# Shaping a minibinder against a LuxR family regulator

An arginine projects from a helix of the target, within reach of both greasy and acidic side chains on the binder. The target is a regulatory LuxR family protein from Actinomycetes, possibly a single domain of it, and the binder is a helical miniprotein of 94 residues. Every structure and binding effect described here is computed, and none is measured.

Target sequence: MRRLGIRDRHWTAVPGKPVSGWNSLTHTEQAIAELVAQGLNNKQVAGRMYLSPHTVAHHLRQAFRKLSIASRVELTRIVIERT

Starting binder: SPAFWARRMREVLEEFERENGLRISEEEKEEIVKYLVALQLNEDEERDKKILVELFYVASRILGRENAIALLELMAGYDEDEIEEILEEAERNQ

Backbone model:
Amino acid sequence: MRRLGIRDRHWTAVPGKPVSGWNSLTHTEQAIAELVAQGLNNKQVAGRMYLSPHTVAHHLRQAFRKLSIASRVELTRIVIERT
Amino acid sequence: SPAFWARRMREVLEEFERENGLRISEEEKEEIVKYLVALQLNEDEERDKKILVELFYVASRILGRENAIALLELMAGYDEDEIEEILEEAERNQ
């Protein structure tokens, strides 16, 4: 089907399947990613979620791994593109 | 796979190099990338701190402190305050 055609970069054109791998994130990882995309630093995220800043950093890297990205900039773009 | 992550980390590091007007030798990039991959694949939260200390030391030597902090904020998921706290803790324990 043409609208489901080959997306050599992403399988994200279908509503509810935004970026490859997003649904593999835990709810905690998704929440952290969304707050980071809003510009919150790790201390602010940790306060909102009742975590330590070190635990936030660890969750971010788990999200990076699951999304196959290597930077906060890439993460922010993924969150924004899901709108 | 470690090879996939080495390639991804190198790509982002090279973009960082260009954006900041840096010149990093191939050997220096390999050294930084090795620690970035180790941190990325590590699943033990407590071991994160040990790897981060080694990565920061290497990156600071190659890039200078300010650029090392910026790199870690971009690629390792830490803020400057966290990096400083972890380094202070490591110095007290050794």

That arginine is the target's Arg61, which meets binder Leu39, Gln40, Asp48, Ala76 and Tyr78. Binder helix 1 lies against the target loop from Ser68 to Ser71, and helix 3 faces the target's His54, Thr55 and His58. Helix 4 and the residues after it reach the target's Arg72 and Asn42. Each mutant is built on the current lead, the best design so far, and compared with it.

## Helices 2 and 4 at the target's arginines

Carrying Q40L, the modelled complex appears far more stable than the starting design. Gln40, in binder helix 2, donates a hydrogen bond to the backbone of the target's Arg61. Leucine gives that up and lies against both Arg61 and Arg65. An arginine has a hydrocarbon stem beneath its charged tip, and covering those stems is probably worth more than the polar bond. This mutant becomes the current lead.

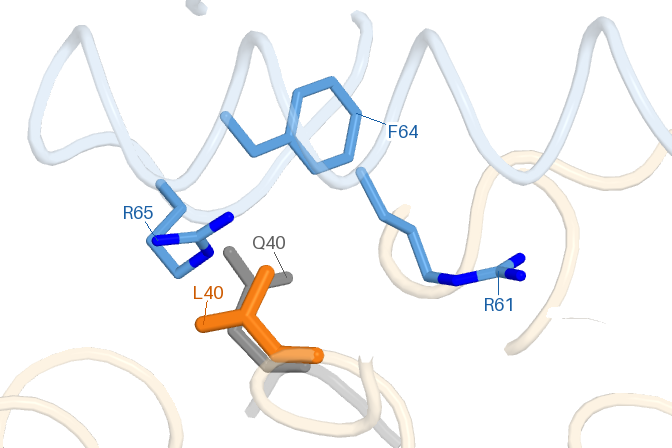
Q40L beside the target's Arg61, Phe64 and Arg65, with the old side chain in gray, the new one in orange and target residues in blue. Here and below, any dashes link polar atoms that lie close in one sampled model; a bond that most other predictions lack is treated as absent in the text.

Once L74P is introduced, the predicted interaction weakens sharply. Leu74, in binder helix 4, rests against the target's Ser71 and Val73 and forms a backbone-to-backbone hydrogen bond with Arg72. Proline only grazes the target's Phe64. Binder Glu73 and Gly77 lose their backbone bonds to Arg72, and Leu40 leaves Arg61. The proline ring probably both fits poorly and distorts the helix, so Leu74 stays.

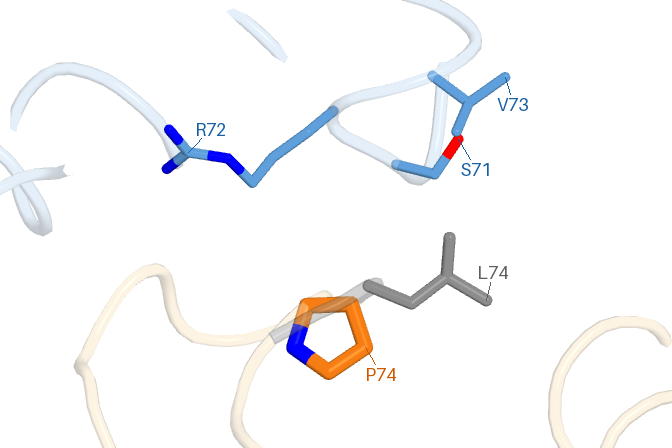
L74P with the target's Ser71, Arg72 and Val73.

In our computational screen, L41P is predicted to weaken binding greatly. Leu41, in binder helix 2, only brushes the target's Arg65, whereas proline lies against Arg61, Gln62 and Arg65. The binder's Asn42 also gains a backbone bond to target His58. However, binder Leu40 loses both arginines and Trp5 loses target Ile69. The new contacts seem to displace more useful ones, and the substitution is dropped.

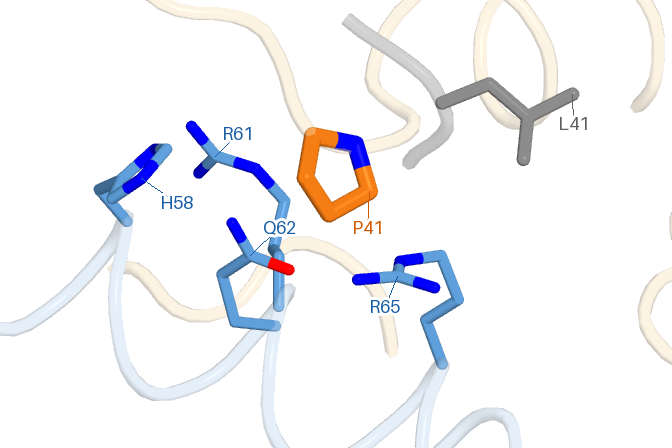
L41P with the target's His58, Arg61, Gln62 and Arg65.

Carrying L39R, the modelled complex appears much less stable than the current lead. Binder Leu39 sits against the target's Arg61. Arginine keeps that contact but brings a second positive charge close, and binder Glu45 loses its hold on the target's His54 and Thr55. Repulsion may contribute, as may the difficulty of fitting a longer side chain here. Leu39 is retained.

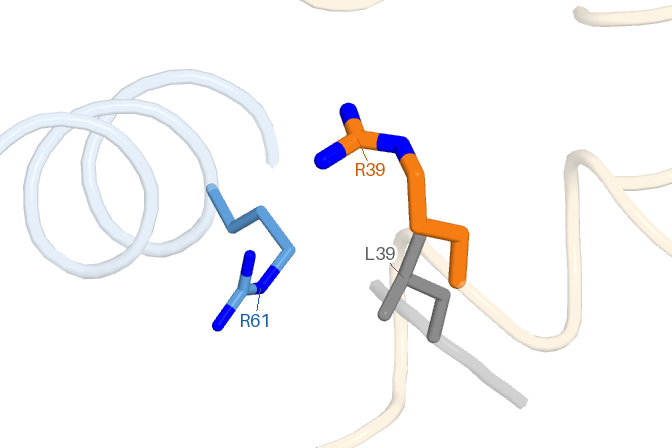
L39R next to the target's Arg61.

## Helix 1 and the surfaces around Arg61

Once F4T/W5V is introduced, the predicted interaction becomes far weaker. In binder helix 1, Phe4 covers the target's Ser68, while Trp5 spans Arg65, Ser68 and Ile69. The mutant has no reliable bound arrangement, so its contacts cannot be read. Small branched side chains presumably cannot replace the broad aromatic surfaces, although the effects of the two substitutions cannot be separated. Both aromatics stay.

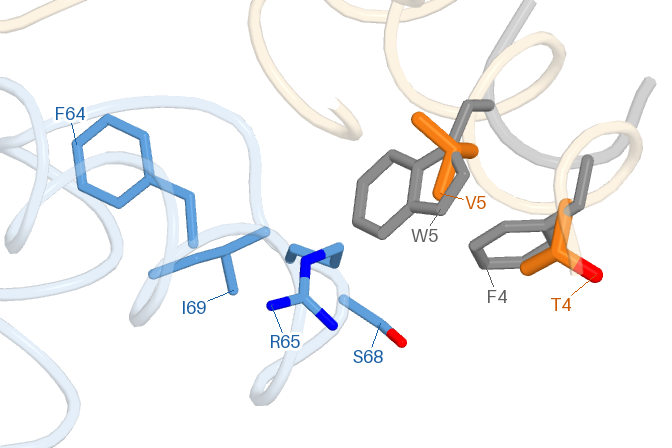
F4T/W5V with the target's Phe64, Arg65, Ser68 and Ile69.

Our screen predicts that K49Q/A76V weakens binding substantially. Lys49, in binder helix 3, leans on the target's His54, while glutamine finds no lasting partner. Ala76, in helix 4, bonds to target Arg61 through its backbone, while valine hardly reaches that residue. Binder Glu73, Leu74 and Tyr78 also lose contacts with the target's Arg72, Val73 and Arg61, respectively. Either substitution could be responsible, and neither is kept.

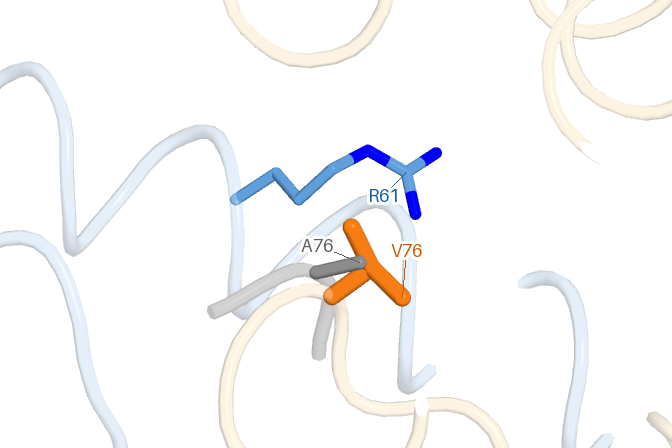
The A76V substitution beside the target's Arg61.

With L41D, the computed complex appears far less stable than the current lead. The faint contact between binder Leu41 and target Arg65 disappears, and aspartate forms no steady salt bridge in its place. So small a change in contacts does not explain the result. Since proline also fares poorly here, leucine may help shape the binder itself, and it remains.

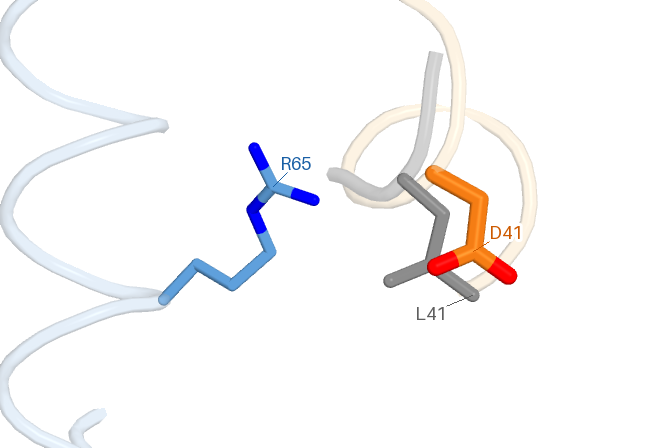
L41D near the target's Arg65.

Once L74F is introduced, the modelled interaction weakens markedly. Phenylalanine keeps none of binder Leu74's contacts with the target's Ser71, Arg72 and Val73. Binder Glu73 and Gly77 again lose Arg72, and Tyr78 slips off Arg61. New contacts from binder Glu43 to target Arg65 and binder Asp79 to target Lys43 do not compensate. With proline also disfavored, this spot seems to need leucine's shape as well as its hydrophobicity. The lead is unchanged.

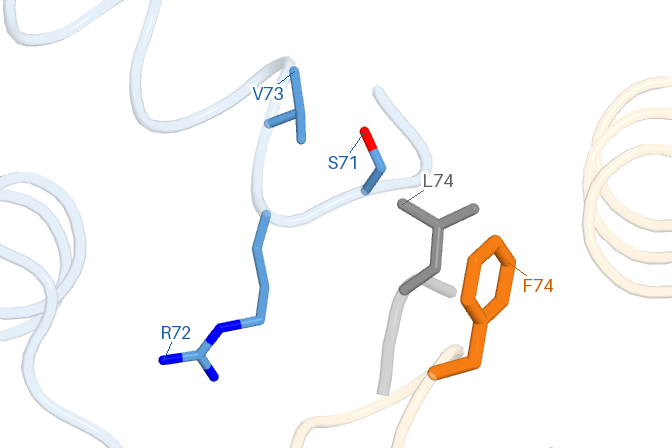
L74F with the target's Ser71, Arg72 and Val73.

In our computational screen, D48T is predicted to cost a great deal of binding strength. Asp48, in binder helix 3, touches the target's His54, hydrogen-bonds to His58 and forms a salt bridge with Arg61. Neutral threonine manages only a glancing contact with Arg61. Binder Leu39 also loses that arginine, and Glu45 loses its hydrogen bonds to target His54 and Thr55. The carboxylate appears to organize this polar patch, so Asp48 stays.

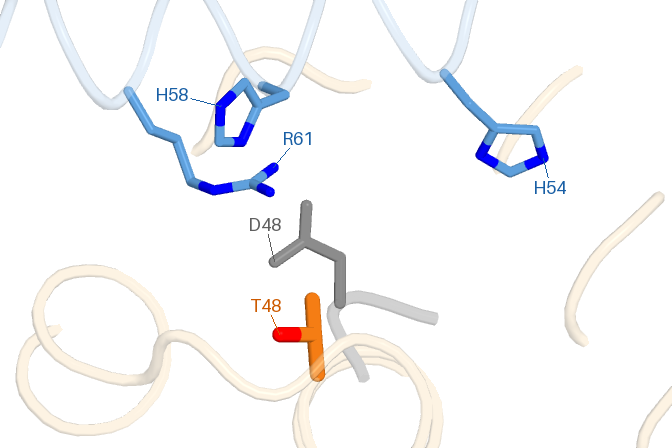
D48T with the target's His54, His58 and Arg61.

## The stretch between the target's Asn42 and Arg61

Carrying D79E, the modelled complex appears much less stable than the current lead. Binder Asp79, in the loop after helix 4, lies against the target's Asn41 and Asn42 and bonds to the Asn42 backbone. Glutamate keeps all this and adds a salt bridge to target Arg72, which Asp79 makes in the starting design but not in the current lead. Meanwhile, binder Glu73 and Gly77 lose their backbone bonds to Arg72, and Leu74 loses target Val73. The longer acid may draw Arg72 away from helix 4. It is not adopted.

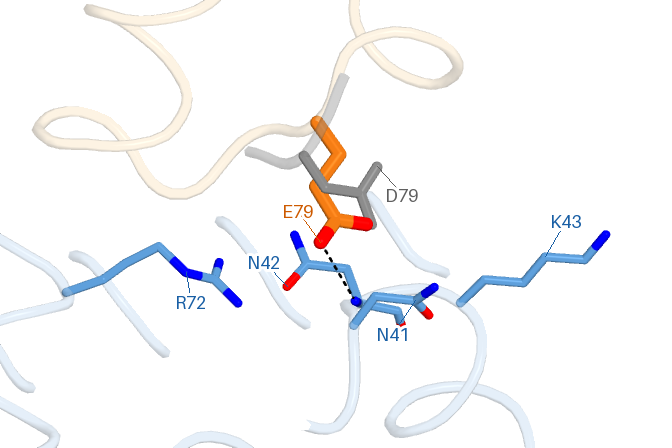
D79E with the target's Asn41, Asn42, Lys43 and Arg72.

Once L39Y is introduced, the predicted interaction weakens considerably. Tyrosine contacts the target's Arg61 as leucine does, and new backbone bonds run from binder Leu40 to target Arg65 and from binder Ala76 and Gly77 to target Asn42. Yet binder Glu45 lets go of target His54 and Thr55, just as with L39R. Tyrosine is uncharged, which suggests that bulk at position 39 is enough to unseat helix 3. Leucine stays.

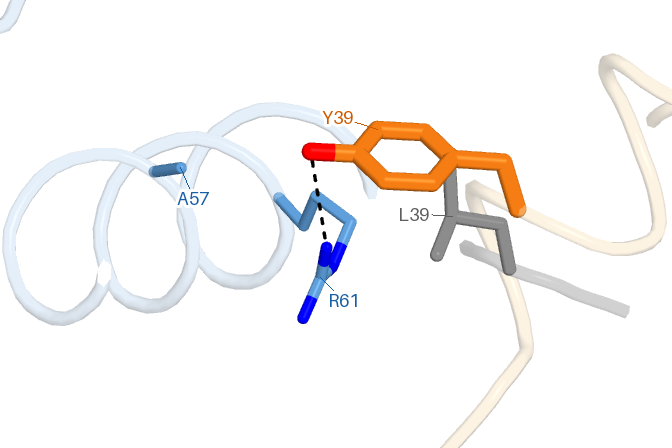
L39Y beside the target's Ala57 and Arg61.

Our screen predicts much weaker binding for A76L. Leucine trades binder Ala76's backbone hydrogen bond to target Arg61 for a side-chain contact. Binder Glu45, Glu73 and Leu74 lose contacts with the target's His54, Arg72 and Ser71, respectively. A larger residue probably holds helix 4 away from the target, which would also fit the earlier mutant containing valine here. Ala76 is retained.

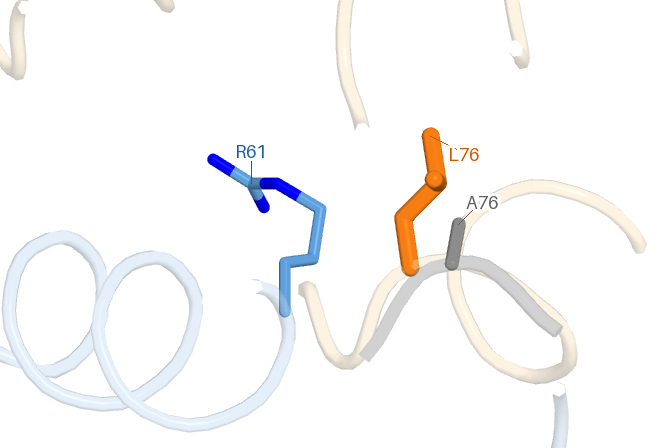
A76L next to the target's Arg61.

Carrying S60E/E82D, the modelled complex appears more stable than the current lead. Position 60, in binder helix 3, has no steady target contact as serine or glutamate. In helix 5, Glu82 hydrogen-bonds to the target's Asn42 and the His54 backbone and touches Pro53, while aspartate keeps only the Asn42 bond. The contacts do not account for the gain. Extra negative charge may suit this arginine-rich target, or the shorter acid may sit more comfortably, but neither substitution is tested alone. Both enter the lead.

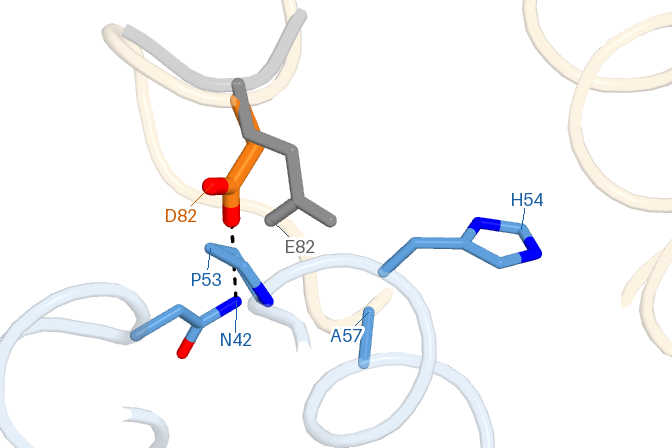
The E82D substitution with the target's Asn42, Pro53, His54 and Ala57.

## Along the target's Ser68 to Glu74 segment

Once L74Y/M75I is introduced, the predicted interaction falls off steeply. In binder helix 4, Leu74 engages the target's Ser71, Arg72 and Val73, while Met75 skims Phe64, Ala70 and Ser71. Neither replacement holds a steady contact, and binder Glu73, Ala76 and Gly77 lose their backbone bonds to the target's arginines. Binder Asn42 and Glu43 instead pick up target Gln62 and Arg65, suggesting a shift toward helix 2. The result resembles L74F, though M75I may contribute. The pair is dropped.

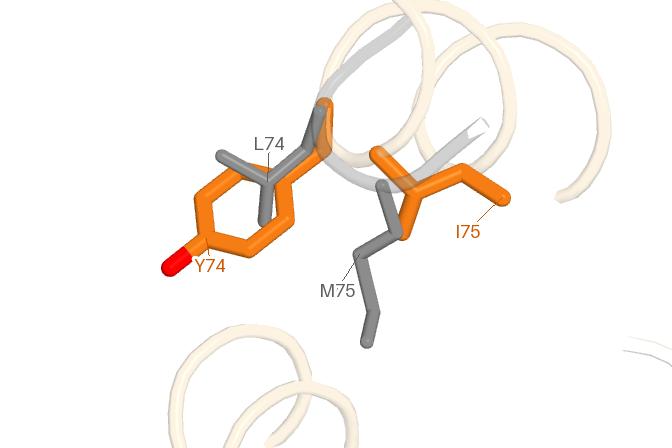
L74Y/M75I, with the old binder laid onto the new pose and no target residue close enough to be drawn.

In our computational screen, R8G/L74Y is predicted to weaken binding severely. Arg8, in binder helix 1, bonds to the backbone of target Ser68 and forms a salt bridge with target Glu74. Glycine has no side chain for either job, and tyrosine again replaces the binder's Leu74. No trustworthy bound structure emerges. Since other changes to Leu74 are already costly, Arg8's share of the loss is unknown. Neither substitution is kept.

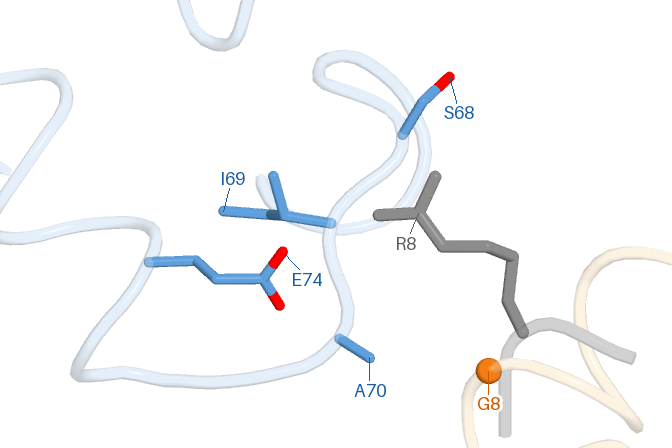
The R8G substitution with the target's Ser68, Ile69, Ala70 and Glu74.

With M9K, the computed complex appears about as stable as the current lead. Met9, in binder helix 1, rests against the target's Ala70. Lysine preserves that contact and adds a hydrogen bond to the Ala70 backbone. Its hydrocarbon stem probably stands in for methionine, while the new bond may only repay the cost of drawing a charge away from water. Met9 stays.

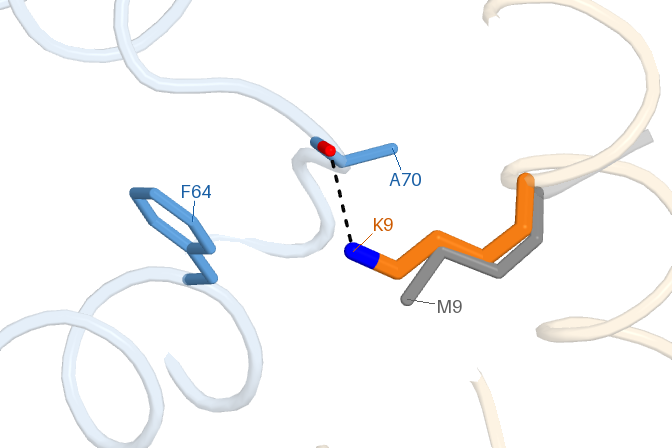
M9K with the target's Phe64 and Ala70.

Once E73D is introduced, the predicted interaction strengthens. Glu73, in binder helix 4, bonds to the target's Arg72 through its backbone. Aspartate keeps this bond and adds a salt bridge to the same arginine. The shorter side chain seems to place its charge where Arg72 already sits, so that, unlike with D79E, the surrounding backbone bonds survive. This mutant becomes the current lead.

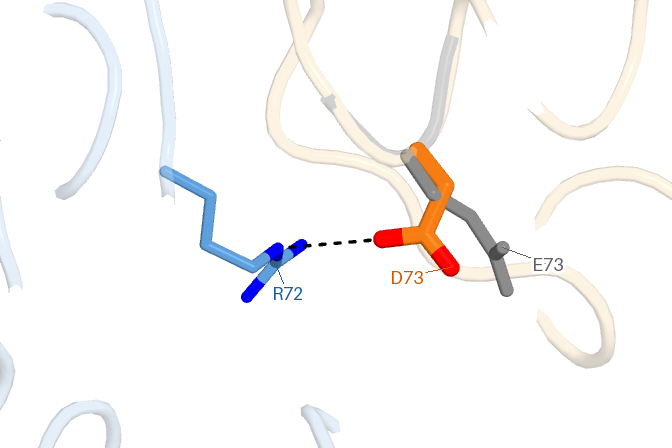
E73D beside the target's Arg72.

## What the target wants from a binder

The best design overall carries Q40L/S60E/E73D/E82D. It is predicted to bind far better than the starting design, with a confidently modelled interface.

Final binder: SPAFWARRMREVLEEFERENGLRISEEEKEEIVKYLVALLLNEDEERDKKILVELFYVAERILGRENAIALLDLMAGYDEDDIEEILEEAERNQ

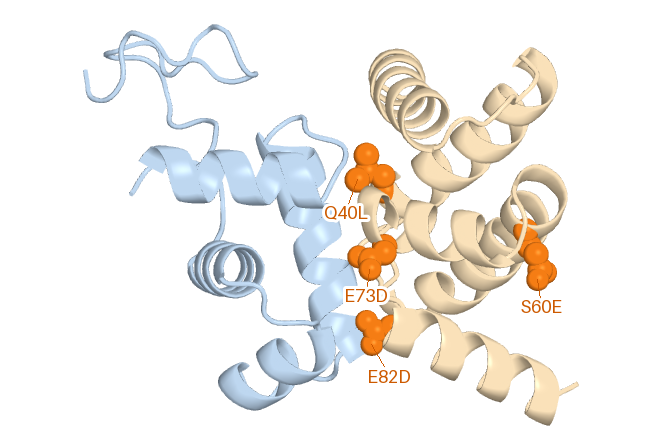
The whole final complex, with the target in pale blue, the binder in pale orange and the side chains that differ from the start as orange spheres.

Around the target's Arg61 and Arg65, the predictions favor leucines at binder positions 39 and 40 to cover the arginine stems, with Leu41 kept beside them. They favor aspartate at 48 to link target Arg61 and His58, and a fit that leaves binder Glu45 against target His54 and Thr55.

At the target's Arg72, the models favor a close approach by the binder backbone, with leucine at 74, a small alanine at 76, and aspartate over glutamate at both 73 and 79. Along the target's Ser68 loop, they favor keeping the aromatic pair Phe4 and Trp5, while position 9 accepts methionine or lysine. Binder Glu60 and Asp82 are supported only as a pair, and the separate roles of Arg8, Lys49 and Met75 remain unresolved.

The predictions disfavor proline at binder position 41 or 74, aspartate at 41, aromatic rings at 74, larger side chains at 39 or 76, and loss of the acid at 48. Above all, they favor a new contact when it leaves the neighboring ones in place, especially the backbone bonds to the target's Arg72.